# Mutations in a minibinder against a DUF5618 domain-containing protein

The starting design is a 93-residue helical minibinder modelled against a DUF5618 domain-containing protein from the Bacteroidota/Chlorobiota group.

Target sequence: MSQEELQETKQKNYAEAIRYMDNAKETLKKAGKENNQYSDCKYVRIACGTAYNGVLIALDAYLLLKGVEKKSRKSIEYYREQIGKIDKKLLNRLNIAYKVLHLEGYYDGILDARTVKDSFDEAYLIIDYIKPA

Starting design: DKKAKKLKEKLKEYLEKYQKGELNEKEKKILRALMYLSDIFFDKEKYREFIKELAEANGMTPDEVLELEVEMLAEAAMEGGEEFREFMEEVMQ

Computed backbone of the complex, before any changes:
């Protein structure tokens, strides 16, 4: 892949991942918030699931940039295996994001606004891996 | 209805273990999947609206987000072993 193609891949996928994060933040506005607690876990679940998909977009782009052929299967084990071969720090970030966005956010629908914000911060840390120069 | 009863019984089993602090990380993933699947079987209208709004937030069709949900359930089934996989296959039909 040429340097021009690499930069285009970063720009396209970074913008897409950020769009998912913007959508997630808009979704959180629908949840309602009082005293640092969201009122409707449905919208917390949707927002965190949307953010997690933004993370997966970034990870797919990252693997493409590293020459890894994309597979249709998107299990956590797939990402752990492929990322673990390349970057242990990113693997650790993936495991944190899986826990806080996918398990705690999407499935559990946590209502604590500080925790949700910290979960979103974890998503941005991963998305920054494909940030254009 | 028989599938709903089996789901309730399995969910109760995992919730009791959870309250006692007896679930490991793998079993916690299974509990989360069972709780999500419970919405499917006990409030289909609520689940349909959830999927519609999730699809909108992700710029996807409802069918596309349902495909992602199927992958998550398959992941939970793989971690739950033979008994759980057989149960999930029964429920998904």
């Amino acid at each position: 892949m040429s340097q021009e193609e690499l930069q285009e891949t970063k720009q396209k996928n970074y913008a897409e991942a950020i769009r998912y994060m913007d959508n997630a933040k808009e979704t959180l506005k629908k949840a309602g918030k009082e005293n640092n607690q969201y009122s409707d876990c449905k919208y917390v679940r949707i927002a965190c699931g949307t953010a997690y998909n933004g993370v997966l977009i970034a990870l797919d782009a990252y693997l493409l940039l590293k020459g890894v052929e994309k597979k249709s299967r998107k299990s956590i084990e797939y990402y752990r295996e492929q990322i673990g071969k390349i970057d242990k720090k990113l693997l650790n970030r993936l495991n944190i994001a899986y826990k806080v966005l996918h398990l705690e956010g999407y499935y559990d629908g946590i209502l604590d606004a500080r925790t949700v914000k910290d979960s979103f911060d974890e998503a941005y840390l991963i998305i920054d891996y494909i940030k254009p120069a | 209805d028989k599938k709903a009863k089996k789901l309730k019984e399995k969910l109760k089993e995992y919730l009791e273990k959870y309250q006692k602090g007896e679930l490991n990380e793998k079993e916690k993933k299974i509990l989360r999947a069972l709780m999500y699947l419970s919405d499917i079987f006990f409030d289909k209208e609520k689940y349909r609206e959830f999927i519609k709004e999730l699809a909108e937030a992700n710029g996807m069709t409802p069918d596309e987000v349902l495909e992602l949900e199927v992958e998550m359930l398959a992941e939970a089934a793989m971690e739950g072993g033979e008994e759980f996989r057989e149960f999930m296959e029964e429920v998904m039909q």

The binder sits on a largely helical surface. Its helix 2 lies against target Arg45, Tyr106, Tyr107 and Asp108, its helix 3 runs from target Lys42 to Tyr20, and its helix 4 reaches target His102, Tyr106, Tyr107 and Ile76. All structures and outcomes here come from a structural model and are plausible but untested predictions. Each round mutates the incumbent, the best binder so far.

## Round 1: Lys29Ile, Glu75Leu and Met78Gln

Relative to the incumbent, predicted binding deteriorates sharply with Lys29Ile, Glu75Leu and Met78Gln. Binder Lys29 and Glu75 lie near like charges, target Arg80 and Glu77, while Met78 grazes target Arg73. Removing repulsion might seem useful, but Glu75 also packs against target Ile76 and hydrogen-bonds to its backbone, a bond leucine's side chain cannot make. The variant cannot be placed reliably.

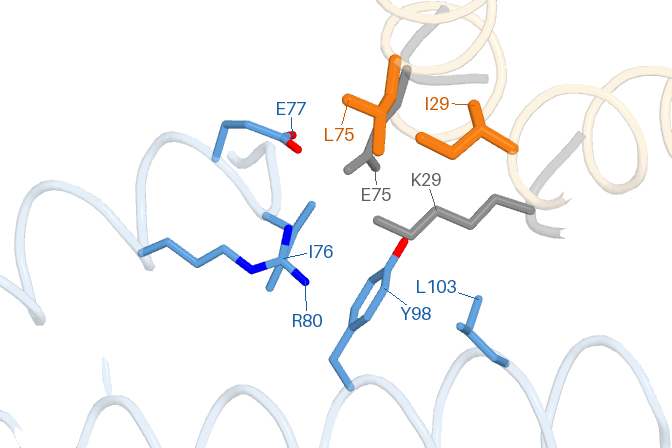
Glu75Leu and Lys29Ile overlaid on the earlier pose near target Ile76, Glu77 and Arg80, with old side chains gray, new ones orange and target residues blue. Each close-up shows one of several predicted models, with close polar atoms joined by dashes; only those that persist from model to model count as bonds in the text.

## Round 2: Glu71Lys

For Glu71Lys, the model reports severely impaired binding. Binder Glu71, on helix 4, only brushes target Lys74. Reversing its charge leaves the binding mode uncertain, which so slight a contact does not explain.

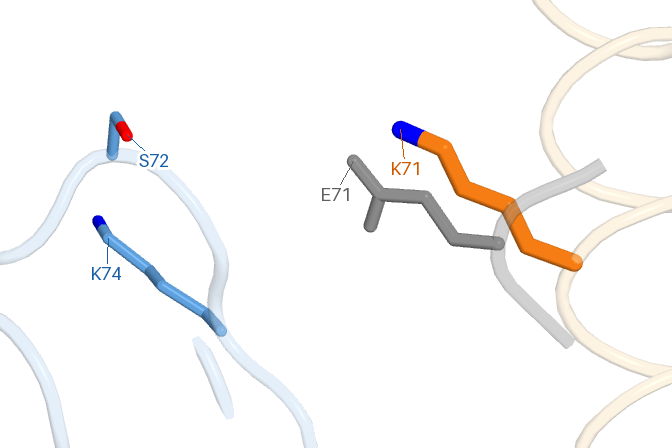
Glu71Lys with target Ser72 and Lys74.

## Round 3: Arg32Lys and Leu54Met

What Arg32Lys and Leu54Met do to predicted binding is weaken it greatly. Binder Arg32 forms a salt bridge with target Asp108 and rests against target Leu103 and Tyr107, while binder Leu54 packs against target Ile46 and Tyr106. Both substitutions preserve chemical class but change shape, and no dependable pose remains. Either could be responsible.

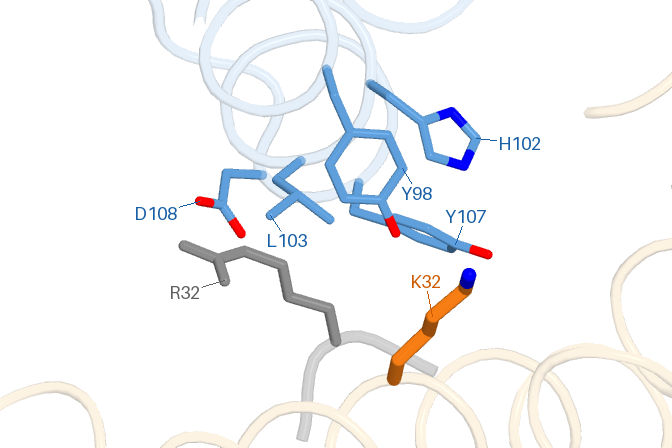
Arg32Lys overlaid on the earlier pose beside target Leu103, Tyr107 and Asp108.

## Round 4: Tyr36Lys

With Tyr36Lys, computed binding falls far below the incumbent's. Binder Tyr36, on helix 2, lies against target Arg45, Tyr106 and Tyr107 and hydrogen-bonds to Tyr106. Lysine removes the ring and brings positive charge toward that arginine, which may be why the model finds no settled arrangement.

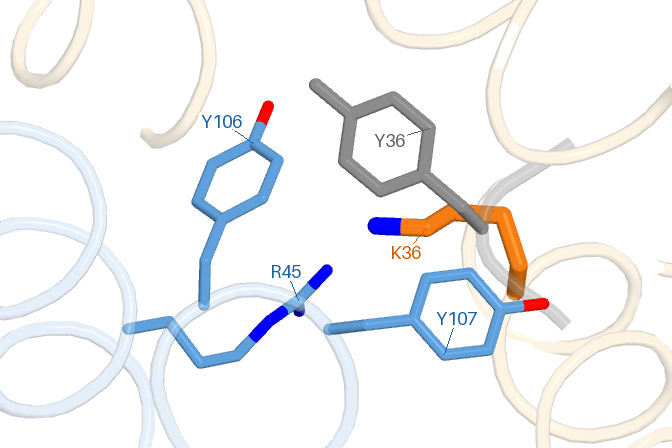
Tyr36Lys with target Arg45, Tyr106 and Tyr107.

## Round 5: Glu69Val

The prediction for Glu69Val is heavily impaired binding. Binder Glu69, on helix 4, both packs against and hydrogen-bonds to target Tyr106. Valine is shorter, lacks a polar group and is less suited to helices, any of which could account for the variant's uncertain placement.

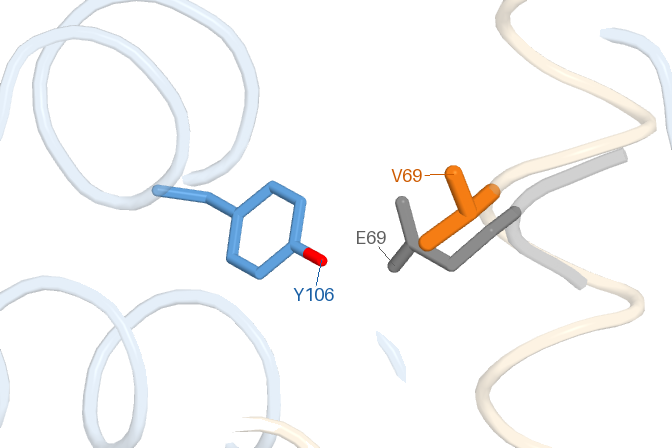
Glu69Val overlaid on the earlier pose beside target Tyr106.

## Round 6: Leu54Ile

Leu54Ile is expected to weaken binding greatly. Binder Leu54, on helix 3, meets target Ile46 and Tyr106, whereas the isoleucine variant has no well-defined docking position. The residues are equally large and both hydrophobic, suggesting that this site is sensitive to shape.

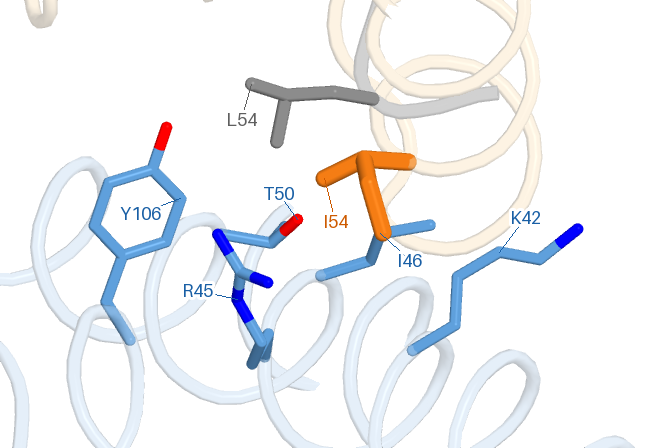
Leu54Ile overlaid on the earlier pose near target Ile46, Thr50 and Tyr106.

## Round 7: Ala57Val, Met60Leu and Glu75Pro

Against the incumbent, modelled binding deteriorates with Ala57Val, Met60Leu and Glu75Pro. Binder Ala57 hydrogen-bonds through its backbone to target Asn23, the loop residue Met60 skims target Tyr20, and Glu75 holds target Ile76. Proline could distort helix 4, but the unresolved pose cannot be traced to one mutation.

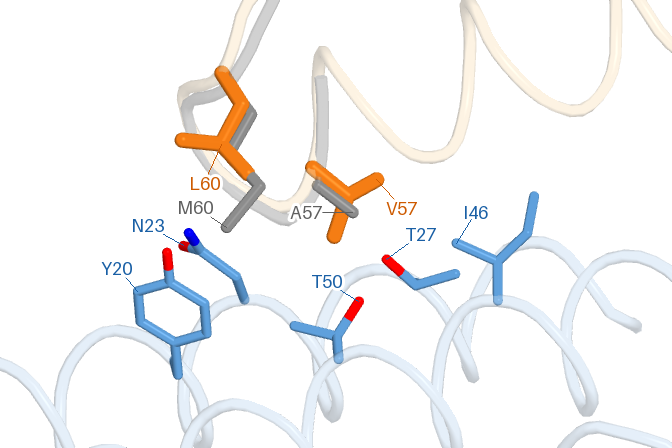
Ala57Val and Met60Leu with target Tyr20, Asn23, Ile46 and Thr50.

## Round 8: Glu53Tyr and Glu75Gln

The model returns much poorer binding for Glu53Tyr and Glu75Gln. Binder Glu53 pairs with target Lys42 and both packs against and hydrogen-bonds to target Tyr43. Tyrosine cannot keep the salt bridge, while glutamine at 75 retains hydrogen-bonding capacity without the charge. Together they yield no trustworthy complex.

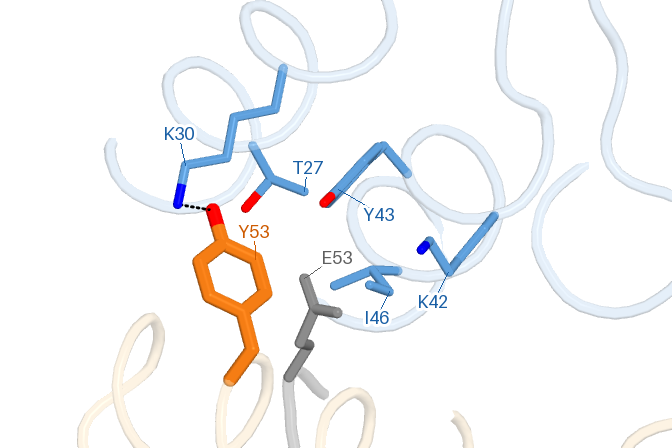
Glu53Tyr with target Lys42, Tyr43 and Ile46.

## Round 9: Glu75Ile

What Glu75Ile does to computed binding is reduce it drastically. The pose becomes uncertain with this mutation alone. Binder Glu75's hydrogen bond to the backbone of target Ile76 may outweigh repulsion from target Glu77, although the results with glutamine and the other replacements, all accompanied by further mutations, cannot confirm this.

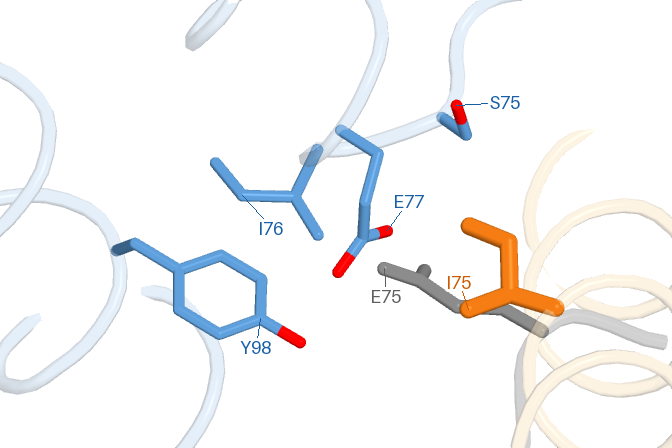
Glu75Ile overlaid on the earlier pose beside target Ser75, Ile76 and Glu77.

## Round 10: Met35Lys, Leu54Val and Glu71Lys

Relative to the incumbent, predicted binding improves with Met35Lys, Leu54Val and Glu71Lys, and all three are carried forward. Binder position 35, previously without a steady contact, now brushes target Tyr107 and Asp108. The smaller Val54 keeps target Tyr106 but releases target Ile46, and Lys71 has no lasting partner.

The binder also shifts. Its Phe50 gains packing against target Lys42, and its Leu68 gains a backbone hydrogen bond to target Tyr107. Binder Asp39 loses its salt bridge with target Arg45, and binder Glu53 leaves target Tyr43. No single mutation can be credited, but the contrast with Glu71Lys alone suggests that context matters.

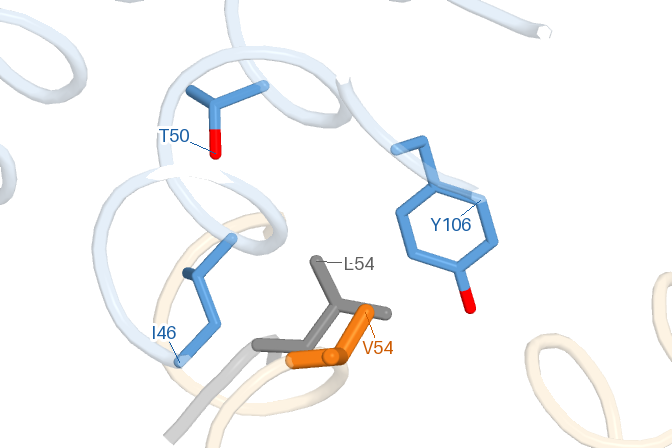
Leu54Val with target Ile46, Thr50 and Tyr106.

## Round 11: Tyr18His and Phe50Tyr

For Tyr18His and Phe50Tyr, the model reports severely impaired binding. In the new incumbent, Tyr18 on helix 1 hydrogen-bonds to target Asp108, and Phe50 nestles among target Lys42, Arg45, Ile46 and Tyr106. Histidine may not reach as far, and an added hydroxyl may fit poorly at 50. The variant has no reliable pose to distinguish these possibilities.

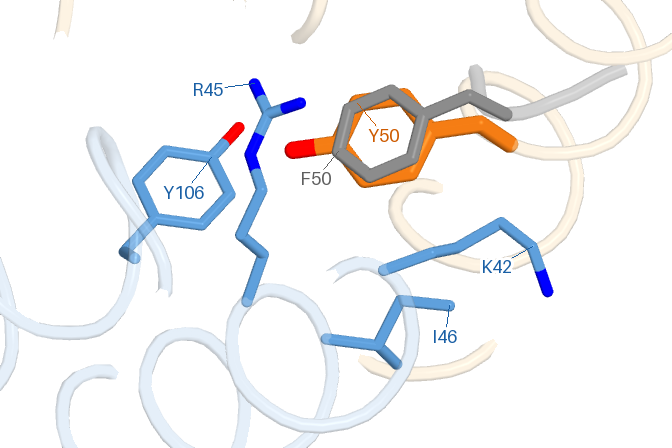
Phe50Tyr with target Lys42, Arg45, Ile46 and Tyr106.

## Round 12: Arg32Lys

Arg32Lys by itself is predicted to weaken binding greatly. Binder Arg32 lies against target Tyr107 and pairs with target Asp108. Lysine keeps the charge, yet the docking becomes ambiguous. Arginine's flat guanidinium group probably matters because it can meet a ring and a carboxylate at once.

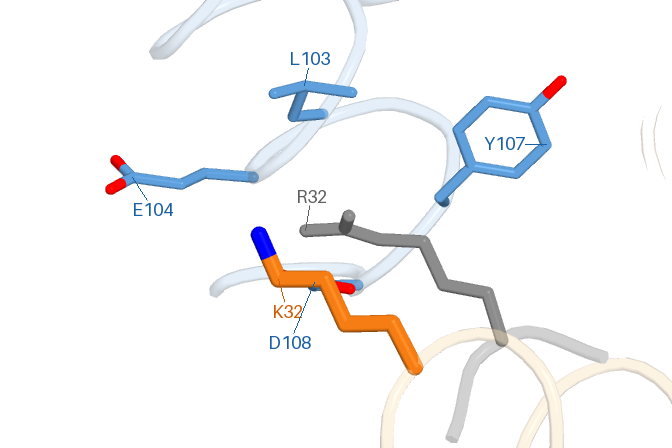
Arg32Lys overlaid on the earlier pose beside target Leu103, Tyr107 and Asp108.

## Round 13: Glu53Lys, Asn58Met and Val65Leu

Compared with the incumbent, computed binding deteriorates steeply with Glu53Lys, Asn58Met and Val65Leu. The binder adopts a different pose. Its position 53 loses the salt bridge with target Lys42, and position 65 loses a light contact with target Tyr106. Binder Asn58 hydrogen-bonds to target Thr50 and Asn53 and, through its backbone, to target Tyr20, whereas Met58 merely grazes target Arg73. Charge reversal and lost polar contacts may both contribute.

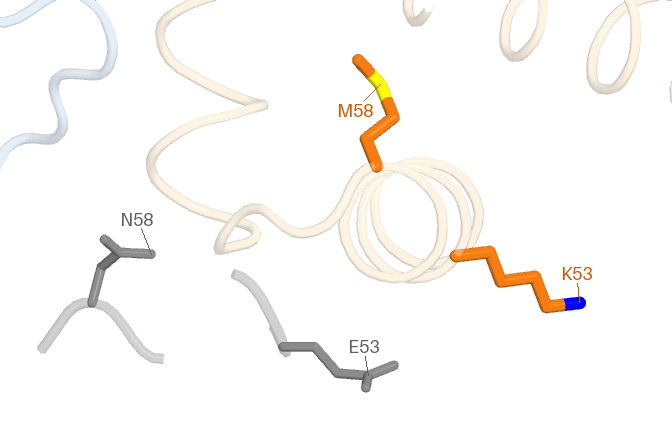
Asn58Met and Glu53Lys, with the old binder overlaid on the new pose and no target residue near enough to draw.

## Round 14: Phe50Lys

The prediction for Phe50Lys is greatly impaired binding. Binder Phe50 packs against target Ile46 and Tyr106 as well as target Lys42 and Arg45, whose long side chains offer nonpolar surface. Lysine removes the ring and adds positive charge beside these basic residues, a likely reason that no clear pose emerges.

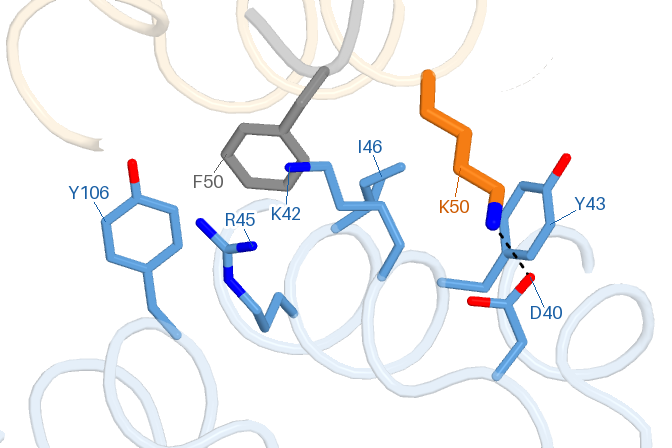
Phe50Lys with target Lys42, Arg45, Ile46 and Tyr106.

## Round 15: Arg32Glu and Phe50Tyr

What Arg32Glu and Phe50Tyr do to modelled binding is weaken it severely. Glutamate at binder position 32 would face target Asp108 with a like charge, and tyrosine again alters the ring beside target Ile46. The complex is left unresolved, and the two effects cannot be separated.

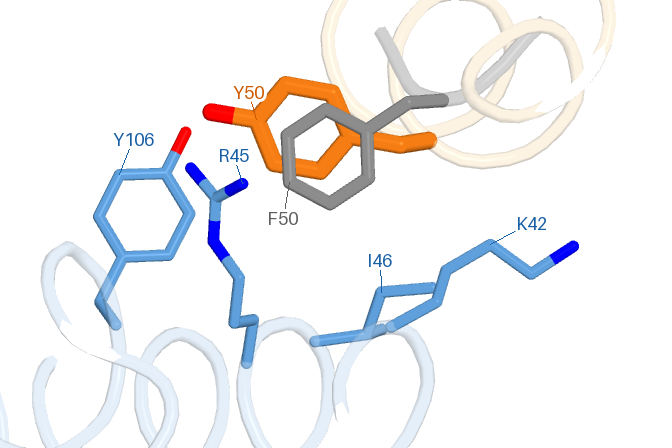
Phe50Tyr overlaid on the earlier pose among target Lys42, Arg45, Ile46 and Tyr106.

## Round 16: Leu68Gln and Phe87Leu

Relative to the incumbent, predicted binding improves with Leu68Gln and Phe87Leu, and both are kept. Binder Leu68's backbone hydrogen bond to target Tyr107 gives way to light contacts between Gln68 and target His102, Tyr106 and Tyr107. The neighboring binder Glu69 gains a hydrogen bond and packing with that same Tyr107. Position 87, on helix 5, has no steady target contact before or after. A subtle reseating of helix 4 could explain the gain, though neither mutation is isolated.

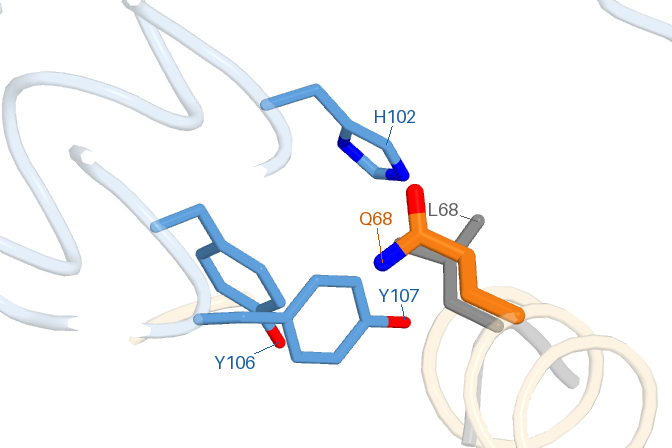
Leu68Gln with target His102, Tyr106 and Tyr107.

## Round 17: Glu53Gly, Ala57Val and Glu67Asp

For Glu53Gly, Ala57Val and Glu67Asp, the model reports impaired binding. Binder Val57 packs against target Ile46 and Thr50, which alanine only brushes. However, binder Gly53 forfeits the salt bridge with target Lys42 and only skims Ile46, and binder Glu69 loses its hold on target Tyr107. Position 67 makes no steady contact in either form. The losses, perhaps compounded by glycine loosening helix 3, appear to outweigh the added packing.

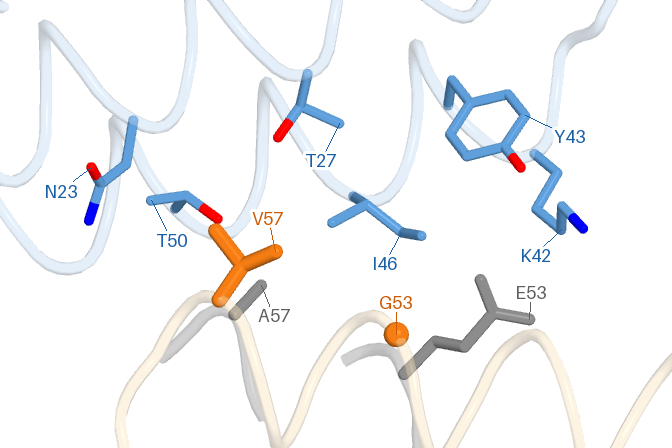
Ala57Val and Glu53Gly with target Lys42, Ile46 and Thr50.

## Round 18: Arg32Ser, Phe50Leu and Glu64Ala

Arg32Ser, Phe50Leu and Glu64Ala are expected to weaken binding greatly. Serine cannot reproduce binder Arg32's salt bridge with target Asp108 or its reach across target Leu103 and Tyr107. Leucine at 50 is hydrophobic but lacks the ring that meets target Lys42, Arg45, Ile46 and Tyr106. Binder Glu64 has no persistent partner, so the first two mutations are likelier causes of the uncertain pose.

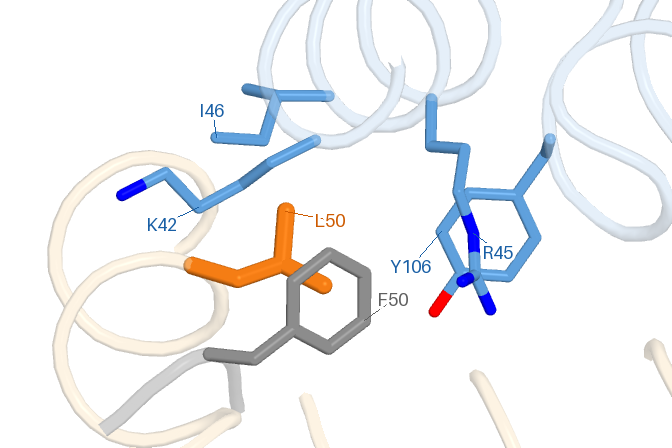
Phe50Leu with target Lys42, Arg45, Ile46 and Tyr106.

## Round 19: Asn58His

Against the incumbent, computed binding improves with Asn58His, which is retained. Binder His58 keeps the backbone hydrogen bond to target Tyr20. It replaces asparagine's hydrogen bonds to target Thr50 and Asn53 with bonds to the backbone of target Ile46 and Thr50. Its packing widens from target Thr50 to include Gly49, Asn53 and Tyr106. A polar ring plausibly suits this spot because glycine leaves room and exposes backbone. Elsewhere, binder Lys71 gains a salt bridge with target Glu77, while binder Phe50 loses contact with target Tyr106.

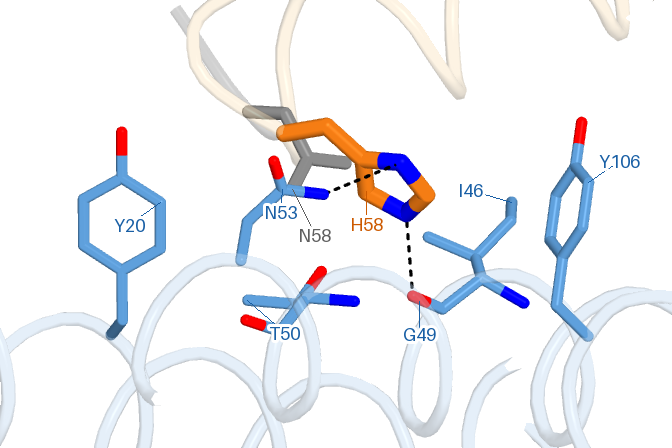
Asn58His with target Tyr20, Ile46, Gly49, Thr50, Asn53 and Tyr106.

## The resulting design

The best design carries Met35Lys, Leu54Val, Asn58His, Leu68Gln, Glu71Lys and Phe87Leu. Its predicted binding is far better than the starting design's, and its interface is modelled with confidence.

Final design: DKKAKKLKEKLKEYLEKYQKGELNEKEKKILRALKYLSDIFFDKEKYREFIKEVAEAHGMTPDEVLEQEVKMLAEAAMEGGEEFRELMEEVMQ

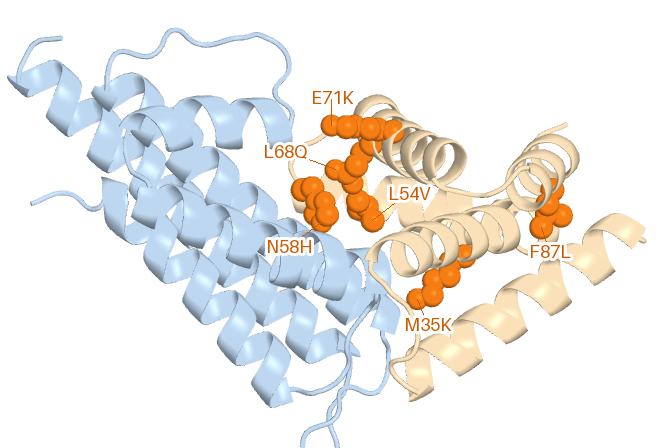
The final complex, with the target pale blue, the binder pale orange and side chains differing from the start as orange spheres.

## What the target wants from a binder

The predictions favor a binder that engages target Tyr106 and Tyr107 from several sides, with complementary charges around them. Binder Arg32 lies against target Tyr107 and joins binder Tyr18 at target Asp108. On helix 3, Phe50 supplies a nonpolar ring for target Lys42, Arg45 and Ile46, Glu53 pairs with target Lys42, and the compact Val54 meets target Tyr106. The clearest individual gain comes from histidine at 58, which combines hydrogen bonding with packing near target Gly49.

On helix 4, Glu69 hydrogen-bonds to both target tyrosines, Met72 packs against target Tyr107, and Gln68 against target His102. Binder Glu67 and Lys71 pair with target Arg73 and Glu77, respectively, although lysine at 71 is favored only alongside other mutations.

The predictions disfavor lysine in place of binder Arg32, Tyr36 or Phe50, valine at 69, and isoleucine at 54 or 75, with 36, 54, 69 and 75 isolated only in the starting design. Every variant lacking Glu53 or Glu75 also fares worse, even though Glu75 sits near a like charge. Shape and hydrogen bonding appear to matter as much as charge, so even conservative substitutions call for caution.